# Modelling a minibinder interface on a VOC domain-containing protein from Fundidesulfovibrio

Target sequence: MSAVSLTPNLMVENVHRAAAFWCGLLGFTFRMGVDSARGFHQALDPGADLVYAQFVSGSCEVMVQRRDSLGGELPLLAGRPTGGAFTLYLQVDDLEALHARLKDAVTTVKGPETAFYGMREWYVTDPDGTVVCLAQPAGA

Sequence of the starting 80-residue minibinder, the first baseline: EPVEYYIAYVRPSSVSAAEARRRLQEIARRTGLFEVEADPDDPNVVVVILFLFLMGFLARDLEEEGISFSEIKLELRIRN

Modelled complex:
């Protein structure tokens, strides 16, 4: 048996704030969301009290789920800080253009810089503390 | 242990409910991500049983299969 796919589900305090980062800044597409009244949303409705959403860019998929909803499903997570102790490594097709557009809109953790293994890397944090490494082969 | 799950009532608009169910059941058999049933009370509805965090995968599968829908209604259930 081999793995078929892997999709992170990030605990967030606010789904709209996460969408502002993933969709508004990183250009992911909002696929759908579910609100606290069990409403199914195919478009990002600013008036909806969203508890869950999925964002997509090509084959890359990211889910976000509000603390109260995820903590209700998995009590072990309810009291943990958002952001976790991991990074998401996200290869992009034009890191320098992305950096030029976003450098003043996101919190930089590290870089942009070229790692010894040949990757250009820019570490940012999302509003909930998740660390995302935006990456591209150097000289690409 | 109590388990929360959702019942999604999908009303397809681009294909029949029977065809949508067949396509989704094939996916469910391969992936195991959700269960798919007929609605005994409404032949135009496909019933999908899943956890909340799988809802985005249901939406993806509907898109990839070309299944548009007029409505998805959700119910939350708890099983002890």

Every structure and every binding effect described here came from computation alone; nothing was measured.

## Helix 2 against the target's strands

The first candidate carried Phe53Leu/Phe57Tyr, both in helix 2 of the binder. With this pair, the hold of the binder on the target was predicted to loosen, and the baseline was kept. Phe53 had made a backbone hydrogen bond to the target's Tyr52; Leu53 kept that bond and also packed against the target's Asn9 and Met63. Phe57 had packed against the target's Thr7 and Met63, whereas Tyr57 was left with only a hydrogen bond to Thr7. The lost packing at position 57 may have outweighed the gain at position 53, since a hydroxyl group sits less comfortably beside a greasy methionine, but the two mutations were not separated.

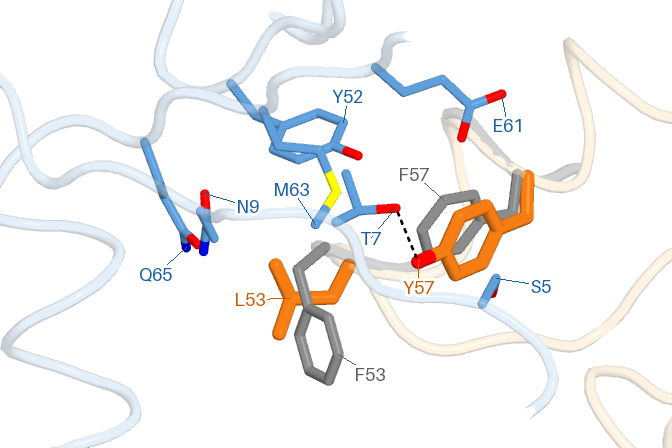
Close-up of Phe53Leu/Phe57Tyr, with the old side chains in gray, the new ones in orange and the target's residues in blue, including Thr7, Asn9, Tyr52 and Met63. Each close-up shows one of several predicted models, with close polar atoms joined by dashes; only those that persist from model to model count as bonds in the text.

The next candidate combined Ala59Met, further along helix 2, with Asn80Arg at the end of the chain. Binding to the target after these mutations was predicted, tentatively, to be reduced, and the baseline stood. Ala59 had packed against the target's Arg31 and Met32; Met59 packed against Met32 and Phe40 instead. Residue 80 had no steady contact with the target as either Asn or Arg. Nearby, the binder's Met55 and Leu74 both lost their packing on Phe40. The larger Met59 possibly displaced them from that aromatic ring, although the share of each mutation in the result is unknown.

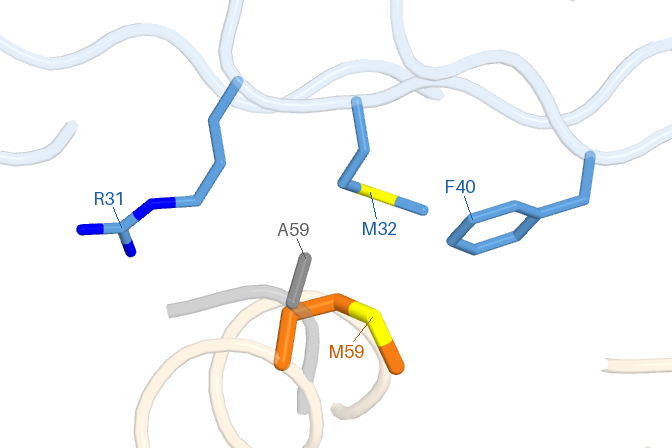
Close-up of Ala59Met, with the target's Arg31, Met32 and Phe40.

## Strand 1 and the middle of helix 2

Tyr6Gln/Gly56Met paired a mutation in strand 1 with one in helix 2. Introducing the pair was predicted to lower binding to the target by a large margin, so the baseline did not change. Tyr6 had packed against the target's Arg38, and Gly56 had offered a backbone hydrogen bond to the target's Tyr52. The modelled complex was too uncertain for the new contacts to be read. One plausible reason is size: glycine has no side chain, and methionine would need room where the helix runs close to the target. Whether that or the loss of Tyr6 mattered more cannot be told.

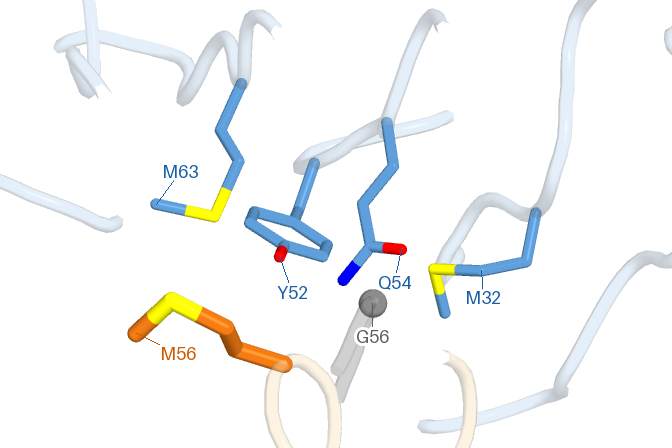
Close-up of Gly56Met, with the target's Met32, Tyr52, Gln54 and Met63.

Phe57Gln was then tried by itself. With this mutation, the hold of the binder on the target was predicted to loosen, and the baseline was retained. Phe57 had packed against the target's Thr7 and Met63; Gln57 made no steady contact with the target, and the neighbouring Ala59 lost its packing on Met32. A polar amide is probably a poor substitute for an aromatic ring beside Met63, which agrees with the earlier candidate in which Tyr57 also lost its packing there.

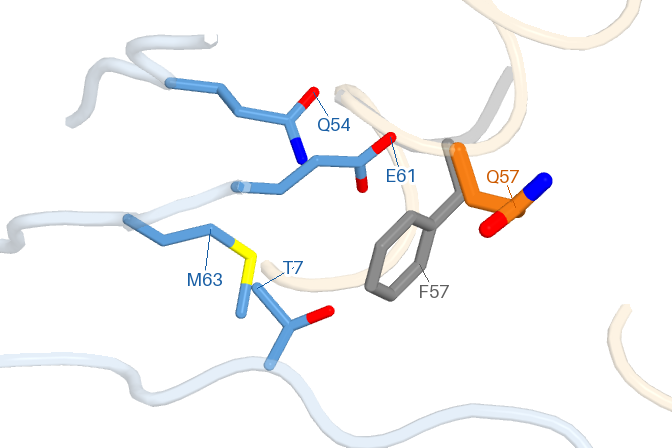
Close-up of Phe57Gln, with the target's Thr7, Gln54, Glu61 and Met63.

Tyr6Phe returned to strand 1 and removed only a hydroxyl group. Binding to the target after this mutation was predicted to be about the same, and the baseline was left as it was. Phe6 packed against the target's Arg38 just as Tyr6 had. The hydroxyl group therefore seems to have contributed little, with the ring supplying the contact in both versions.

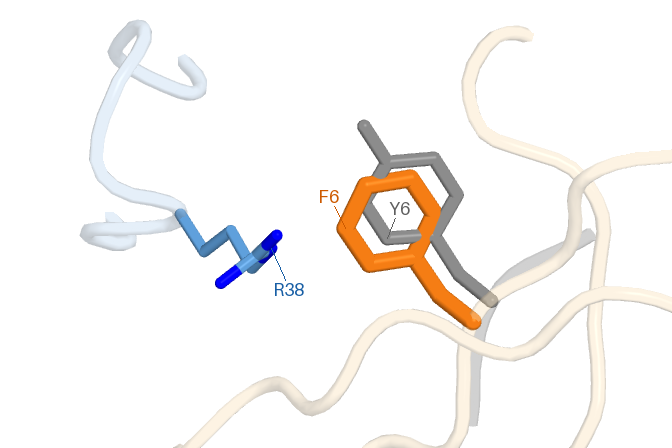
Close-up of Tyr6Phe, with the target's Arg38.

Met55Arg placed a positive charge in the middle of helix 2. Introducing it was predicted to lower binding to the target severely, and the baseline remained in place. Met55 had packed against the target's Met32 and Phe40, two hydrophobic residues. The model gave no reliable placement for Arg55, so its contacts cannot be described. The likely difficulty is that a charged side chain would have to give up water to sit among such neighbours.

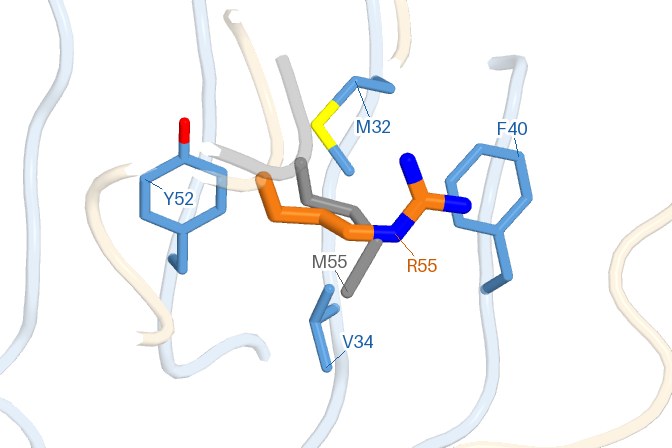
Close-up of Met55Arg, with the target's Met32, Val34, Phe40 and Tyr52.

## The loop at position 69 and strand 4

Phe69Ser altered the loop that precedes strand 4 of the binder. With this mutation, the hold of the binder on the target was predicted to loosen, and the baseline was kept. Phe69 had packed against the target's Phe40 and Gln42, while Ser69 made only slight contact with Gln42 and none with Phe40. Serine is small and polar, so it probably could not replace the hydrophobic surface that the aromatic ring had provided.

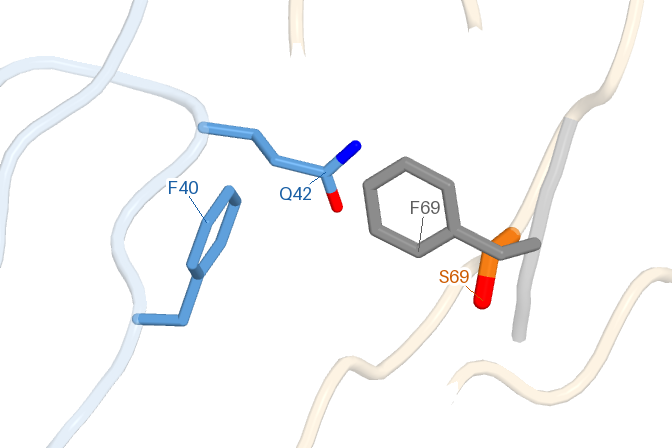
Close-up of Phe69Ser, with the target's Phe40 and Gln42.

Leu74Ala shortened a side chain in strand 4. Binding to the target after this mutation was predicted to be greatly reduced, and the baseline again stood. Leu74 had packed against the target's Val34, Arg38 and Phe40, touching three residues at once. No trustworthy arrangement was obtained for the alanine version. Alanine is still hydrophobic, so the inference is that the missing bulk, rather than polarity, was the problem.

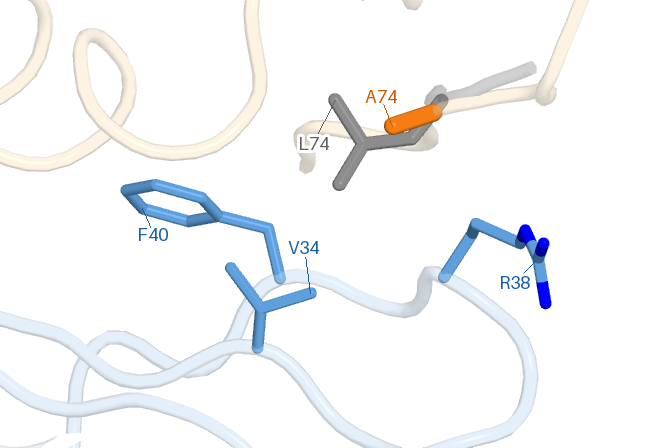
Close-up of Leu74Ala, with the target's Val34, Arg38 and Phe40.

## Positions 53 and 59 of helix 2

The next candidate joined Phe53Arg to Ala59Met, the latter tried earlier alongside Asn80Arg. Introducing this pair was predicted to raise binding to the target, and the design carrying both mutations became the new baseline. Phe53 had contributed only a backbone hydrogen bond to the target's Tyr52. Arg53 instead made a backbone hydrogen bond to the target's Glu73, formed a salt bridge with that residue and packed against Leu74 of the target. Met59 packed against Met32 and Phe40, as before. The opposite charges of Arg53 and Glu73 offer a natural explanation, though Ala59Met was never tested alone and its share remains open.

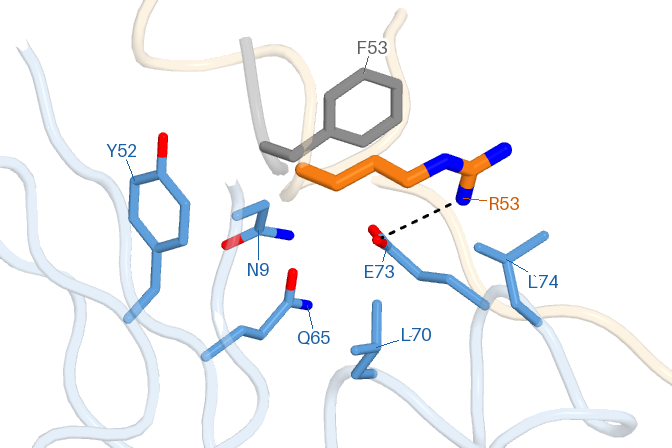
Close-up of Phe53Arg, with the target's Asn9, Tyr52, Leu70, Glu73 and Leu74.

## The edge of strand 4 and the start of helix 2

Glu75Asp kept the negative charge in strand 4 but shortened the side chain. Binding to the target after this mutation was predicted, tentatively, to be reduced, and the baseline was unchanged. Both Glu75 and Asp75 came only marginally near the target's Arg38, so the direct contact does not account for the result. Other parts of the model did shift: Glu1 lost its packing on the target's Pro75, Glu4 lost its contacts with Gly72, and the binder's Arg60 returned to the vicinity of the target's Arg31, where like charges repel.

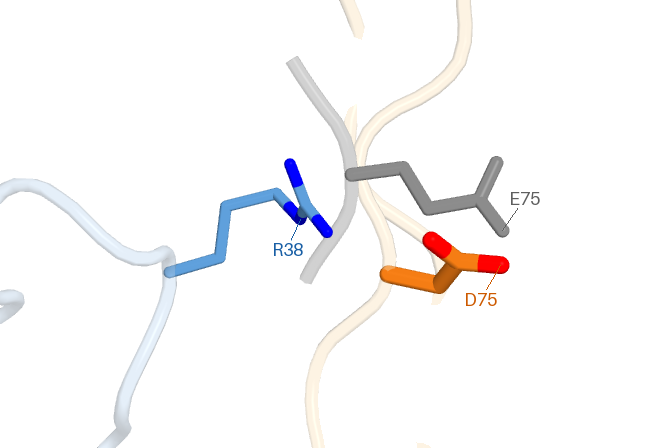
Close-up of Glu75Asp, with the target's Arg38.

Leu52Ile exchanged one hydrophobic residue for its isomer at the start of helix 2. With this mutation, the hold of the binder on the target was predicted to loosen, so the baseline was retained. Ile52 still packed against the target's Val34 and Tyr52, but the backbone hydrogen bond from position 52 to Glu73 disappeared. Arg53 gained a backbone hydrogen bond to Tyr52, while Glu1 and Glu4 lost contacts with Pro75 and Gly72. Because polarity was preserved, the change of shape is the more likely cause.

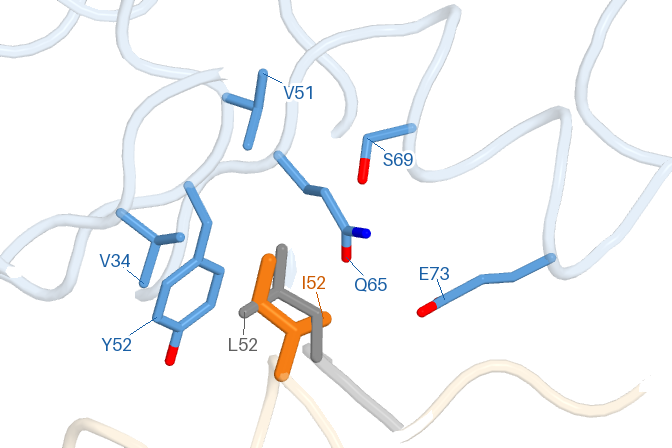
Close-up of Leu52Ile, with the target's Val34, Tyr52 and Glu73.

Glu4Asp/Leu74Asn touched both strand 1 and strand 4. Introducing the pair was predicted to lower binding to the target by a wide margin, and the baseline stayed. Glu4 had packed against the target's Gly72 and paired with it through a backbone-to-backbone hydrogen bond; Leu74 had packed against Val34, Arg38 and Phe40. Neither new residue could be positioned with confidence. A polar amide in place of Leu74 would be expected to suit Val34 and Phe40 badly, but the part played by Glu4Asp was not isolated.

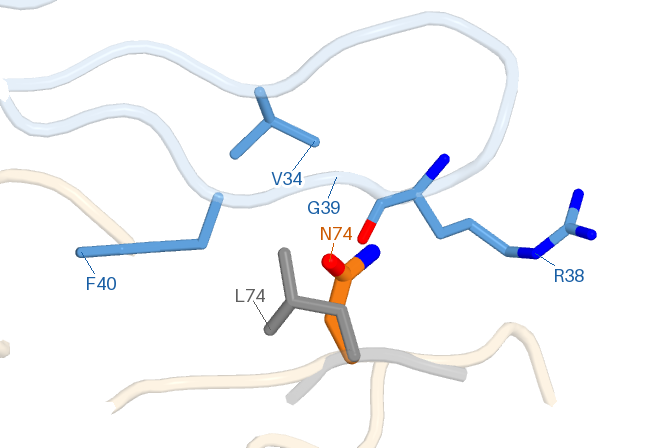
Close-up of Leu74Asn, the variant laid onto the earlier design's pose, with the target's Val34, Arg38, Gly39 and Phe40.

## Position 60 beside the target's charged residues

Arg60Asn replaced a charged residue in helix 2 with a neutral, polar one. Binding to the target after this mutation was predicted to improve, and the candidate became the new baseline. Arg60 had formed a salt bridge with the target's Glu61. Asn60 gave up that bridge but made hydrogen bonds to Arg31, Gln54 and Glu61 of the target, and Met59 beside it gained a backbone hydrogen bond to Arg31. A neutral amide can probably serve a mixture of positive, negative and polar neighbours better than a positive charge, which Arg31 would tend to repel.

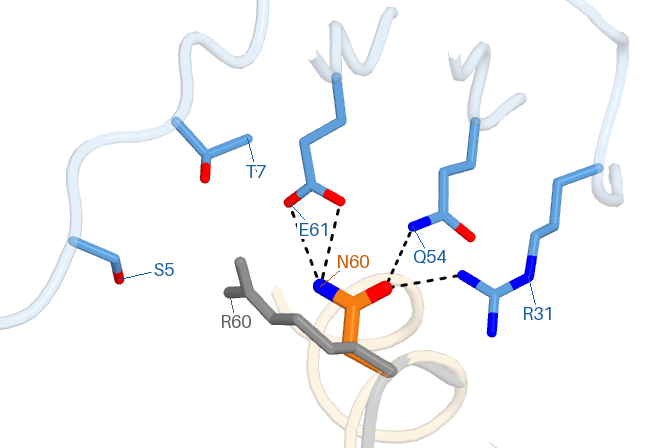
Close-up of Arg60Asn, with the target's Arg31, Gln54 and Glu61.

## The chain start, the position 69 loop and strand 1

Pro2Gly/Phe69Tyr changed two loops. With these mutations, the hold of the binder on the target was predicted to loosen greatly, and the baseline was not replaced. Tyr69 kept the packing of Phe69 on the target's Phe40 and Gln42 and added a hydrogen bond to Gln42. Pro2 had lightly touched Gly72 and Pro75, and Gly2 touched only Gly72. Glu1 also lost its packing on Pro75, and Arg53 its packing on Leu70. The greater flexibility of glycine may have unsettled the start of the chain, but the contacts do not clearly explain so large a drop.

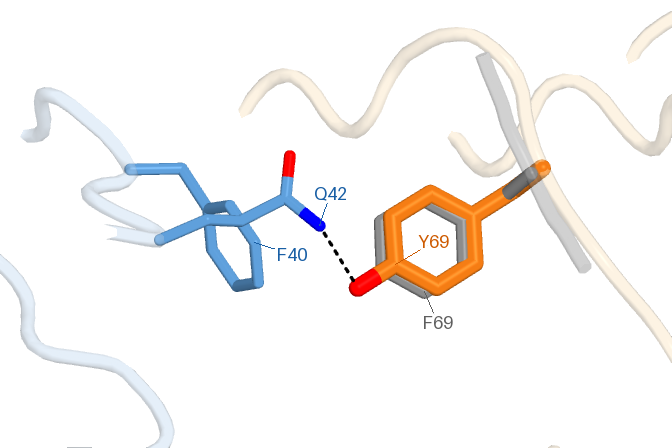
Close-up of Phe69Tyr, with the target's Phe40 and Gln42.

Tyr6Asp/Arg11Lys altered two positions in strand 1. Introducing the pair was predicted to raise binding to the target, and it was carried into the new baseline. Tyr6 had packed against the target's Arg38; Asp6 formed a salt bridge with it, despite lying close to the like-charged Glu73. Residue 11 had no steady contact with the target before or after. Arg53 gained packing on Glu73, and Met55 packed on Phe40 once more. The attraction between Asp6 and Arg38 is the likeliest reason, although Arg11Lys was not tested apart from it.

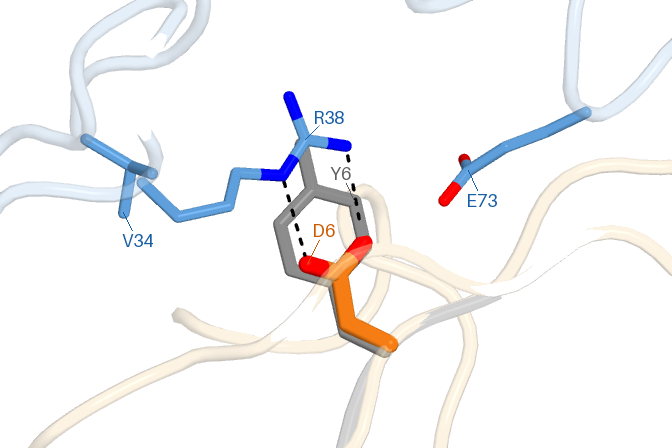
Close-up of Tyr6Asp, with the target's Val34, Arg38 and Glu73.

## Charged contacts at both ends of the interface

Glu1Ala/Glu63Asn removed two negative charges, one at the chain start and one in helix 2. Binding to the target after these mutations was predicted to be far weaker, and the baseline held. Glu1 had packed against the target's Pro75, and Ala1 made no steady contact. Glu63 had formed a salt bridge with the target's Arg31, and Asn63 made no steady contact either. Met59 also lost its packing on Met32. Asparagine has no charge with which to answer Arg31, which probably contributed, but the two losses arrived together.

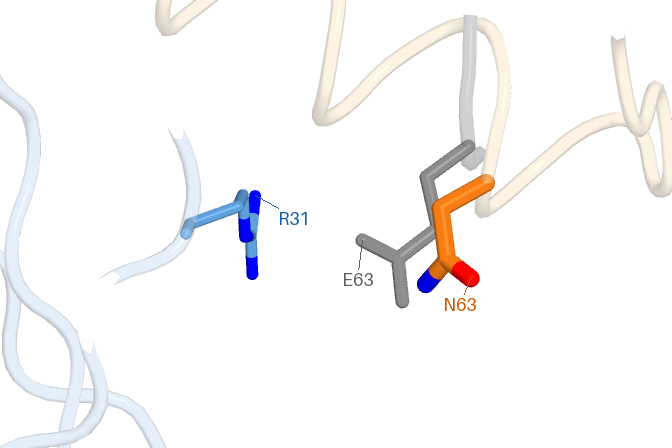
Close-up of Glu63Asn, with the target's Arg31.

Arg53Leu/Leu76Ala trimmed helix 2 and strand 4. With this pair, the hold of the binder on the target was predicted to loosen, and the baseline was kept. Arg53 had bridged to the target's Glu73 and packed against Leu70, Glu73 and Leu74. Leu53 kept the backbone hydrogen bond to Glu73 and the packing on Leu74, but not the salt bridge. Ala76 still packed against Arg38, as Leu76 had. Losing the charge that answered Glu73 is a reasonable explanation, though a contribution from position 76 cannot be excluded.

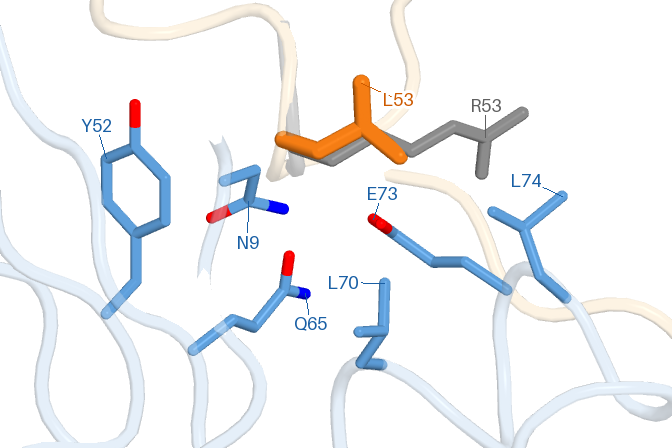
Close-up of Arg53Leu, with the target's Leu70, Glu73 and Leu74.

## Helix 1 and the core of strand 4

Thr31Ser removed a methyl group from helix 1. Introducing it was predicted to lower binding to the target, and the baseline stood. Neither Thr31 nor Ser31 had a steady contact with the target, and no contact changed elsewhere, so the interface offers no explanation. An effect within the binder itself is possible but was not shown.

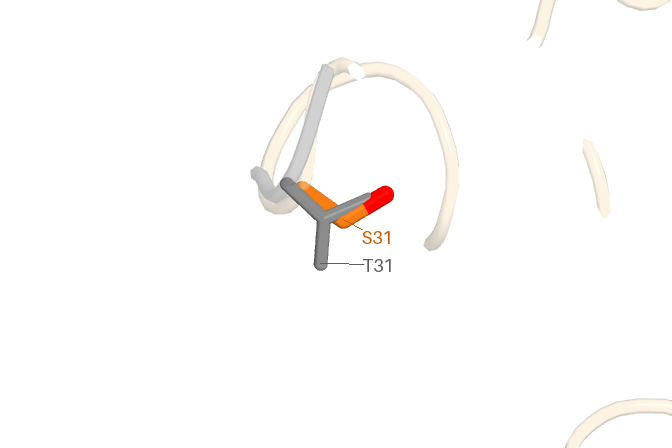
Close-up of Thr31Ser, with no target residue close enough to be drawn.

Leu74Asp put a negative charge in strand 4. Binding to the target after this mutation was predicted to fall sharply, and the baseline was retained. Leu74 had packed against the target's Val34, Arg38 and Phe40, and no dependable position was found for Asp74. The nearby Arg38 might have welcomed the charge, but Val34 and Phe40 would not, and the hydrophobic pair probably dominated.

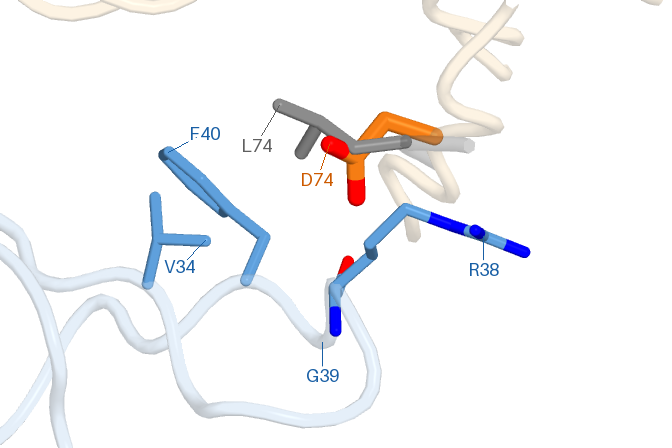
Close-up of Leu74Asp, with the target's Val34, Arg38, Gly39 and Phe40.

## The final design and what this target wants

The best design was therefore the candidate that introduced Tyr6Asp/Arg11Lys, which also carried Phe53Arg, Ala59Met and Arg60Asn. It was predicted to bind far better than the starting design.

Final binder sequence: EPVEYDIAYVKPSSVSAAEARRRLQEIARRTGLFEVEADPDDPNVVVVILFLRLMGFLMNDLEEEGISFSEIKLELRIRN

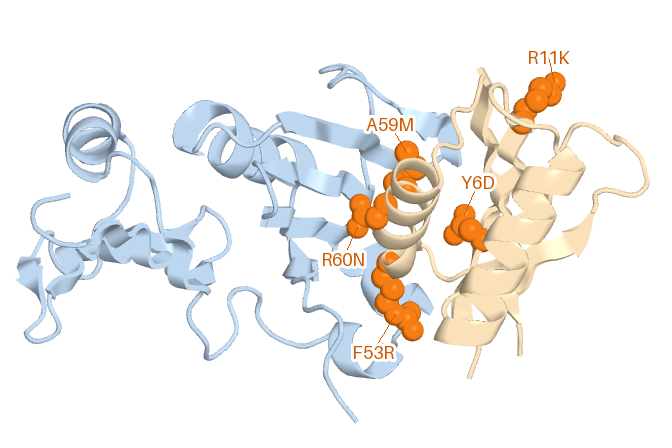
The whole final complex, with the target in pale blue, the binder in pale orange and the side chains that differ from the start shown as orange spheres.

The predictions favor a hydrophobic centre surrounded by well-matched charges. Leu74 was the clearest requirement: it faces the target's Val34, Arg38 and Phe40, and Ala and Asp each brought a large predicted loss on their own. Met55, beside Met32 and Phe40, should likewise stay hydrophobic, and Arg should be avoided there. Phe57 is favored next to Thr7 and Met63, where Gln was worse alone and Tyr was worse in combination. At position 69 an aromatic ring is favored over Ser; Tyr kept the contacts, but its value is unclear because Pro2Gly accompanied it. Leu52 is preferred to Ile. Gly56 is best left small, though the evidence comes from a double mutation.

Around this centre, charge and polarity need to match the target. Arg53 suits Glu73, and Asp6 suits Arg38, although each arrived with a second mutation; at position 6, Phe was merely equivalent to Tyr. Asn60 is the better-supported choice, since it was predicted to improve binding alone beside Arg31, Gln54 and Glu61. Glu63 appears worth keeping opposite Arg31, with the caution that its loss was tested only together with that of Glu1. Met59 belongs to the best design but was never isolated.

Finally, the predictions favor leaving Thr31 and Glu75 alone. Even conservative changes there were expected to weaken binding, without a direct contact to explain why.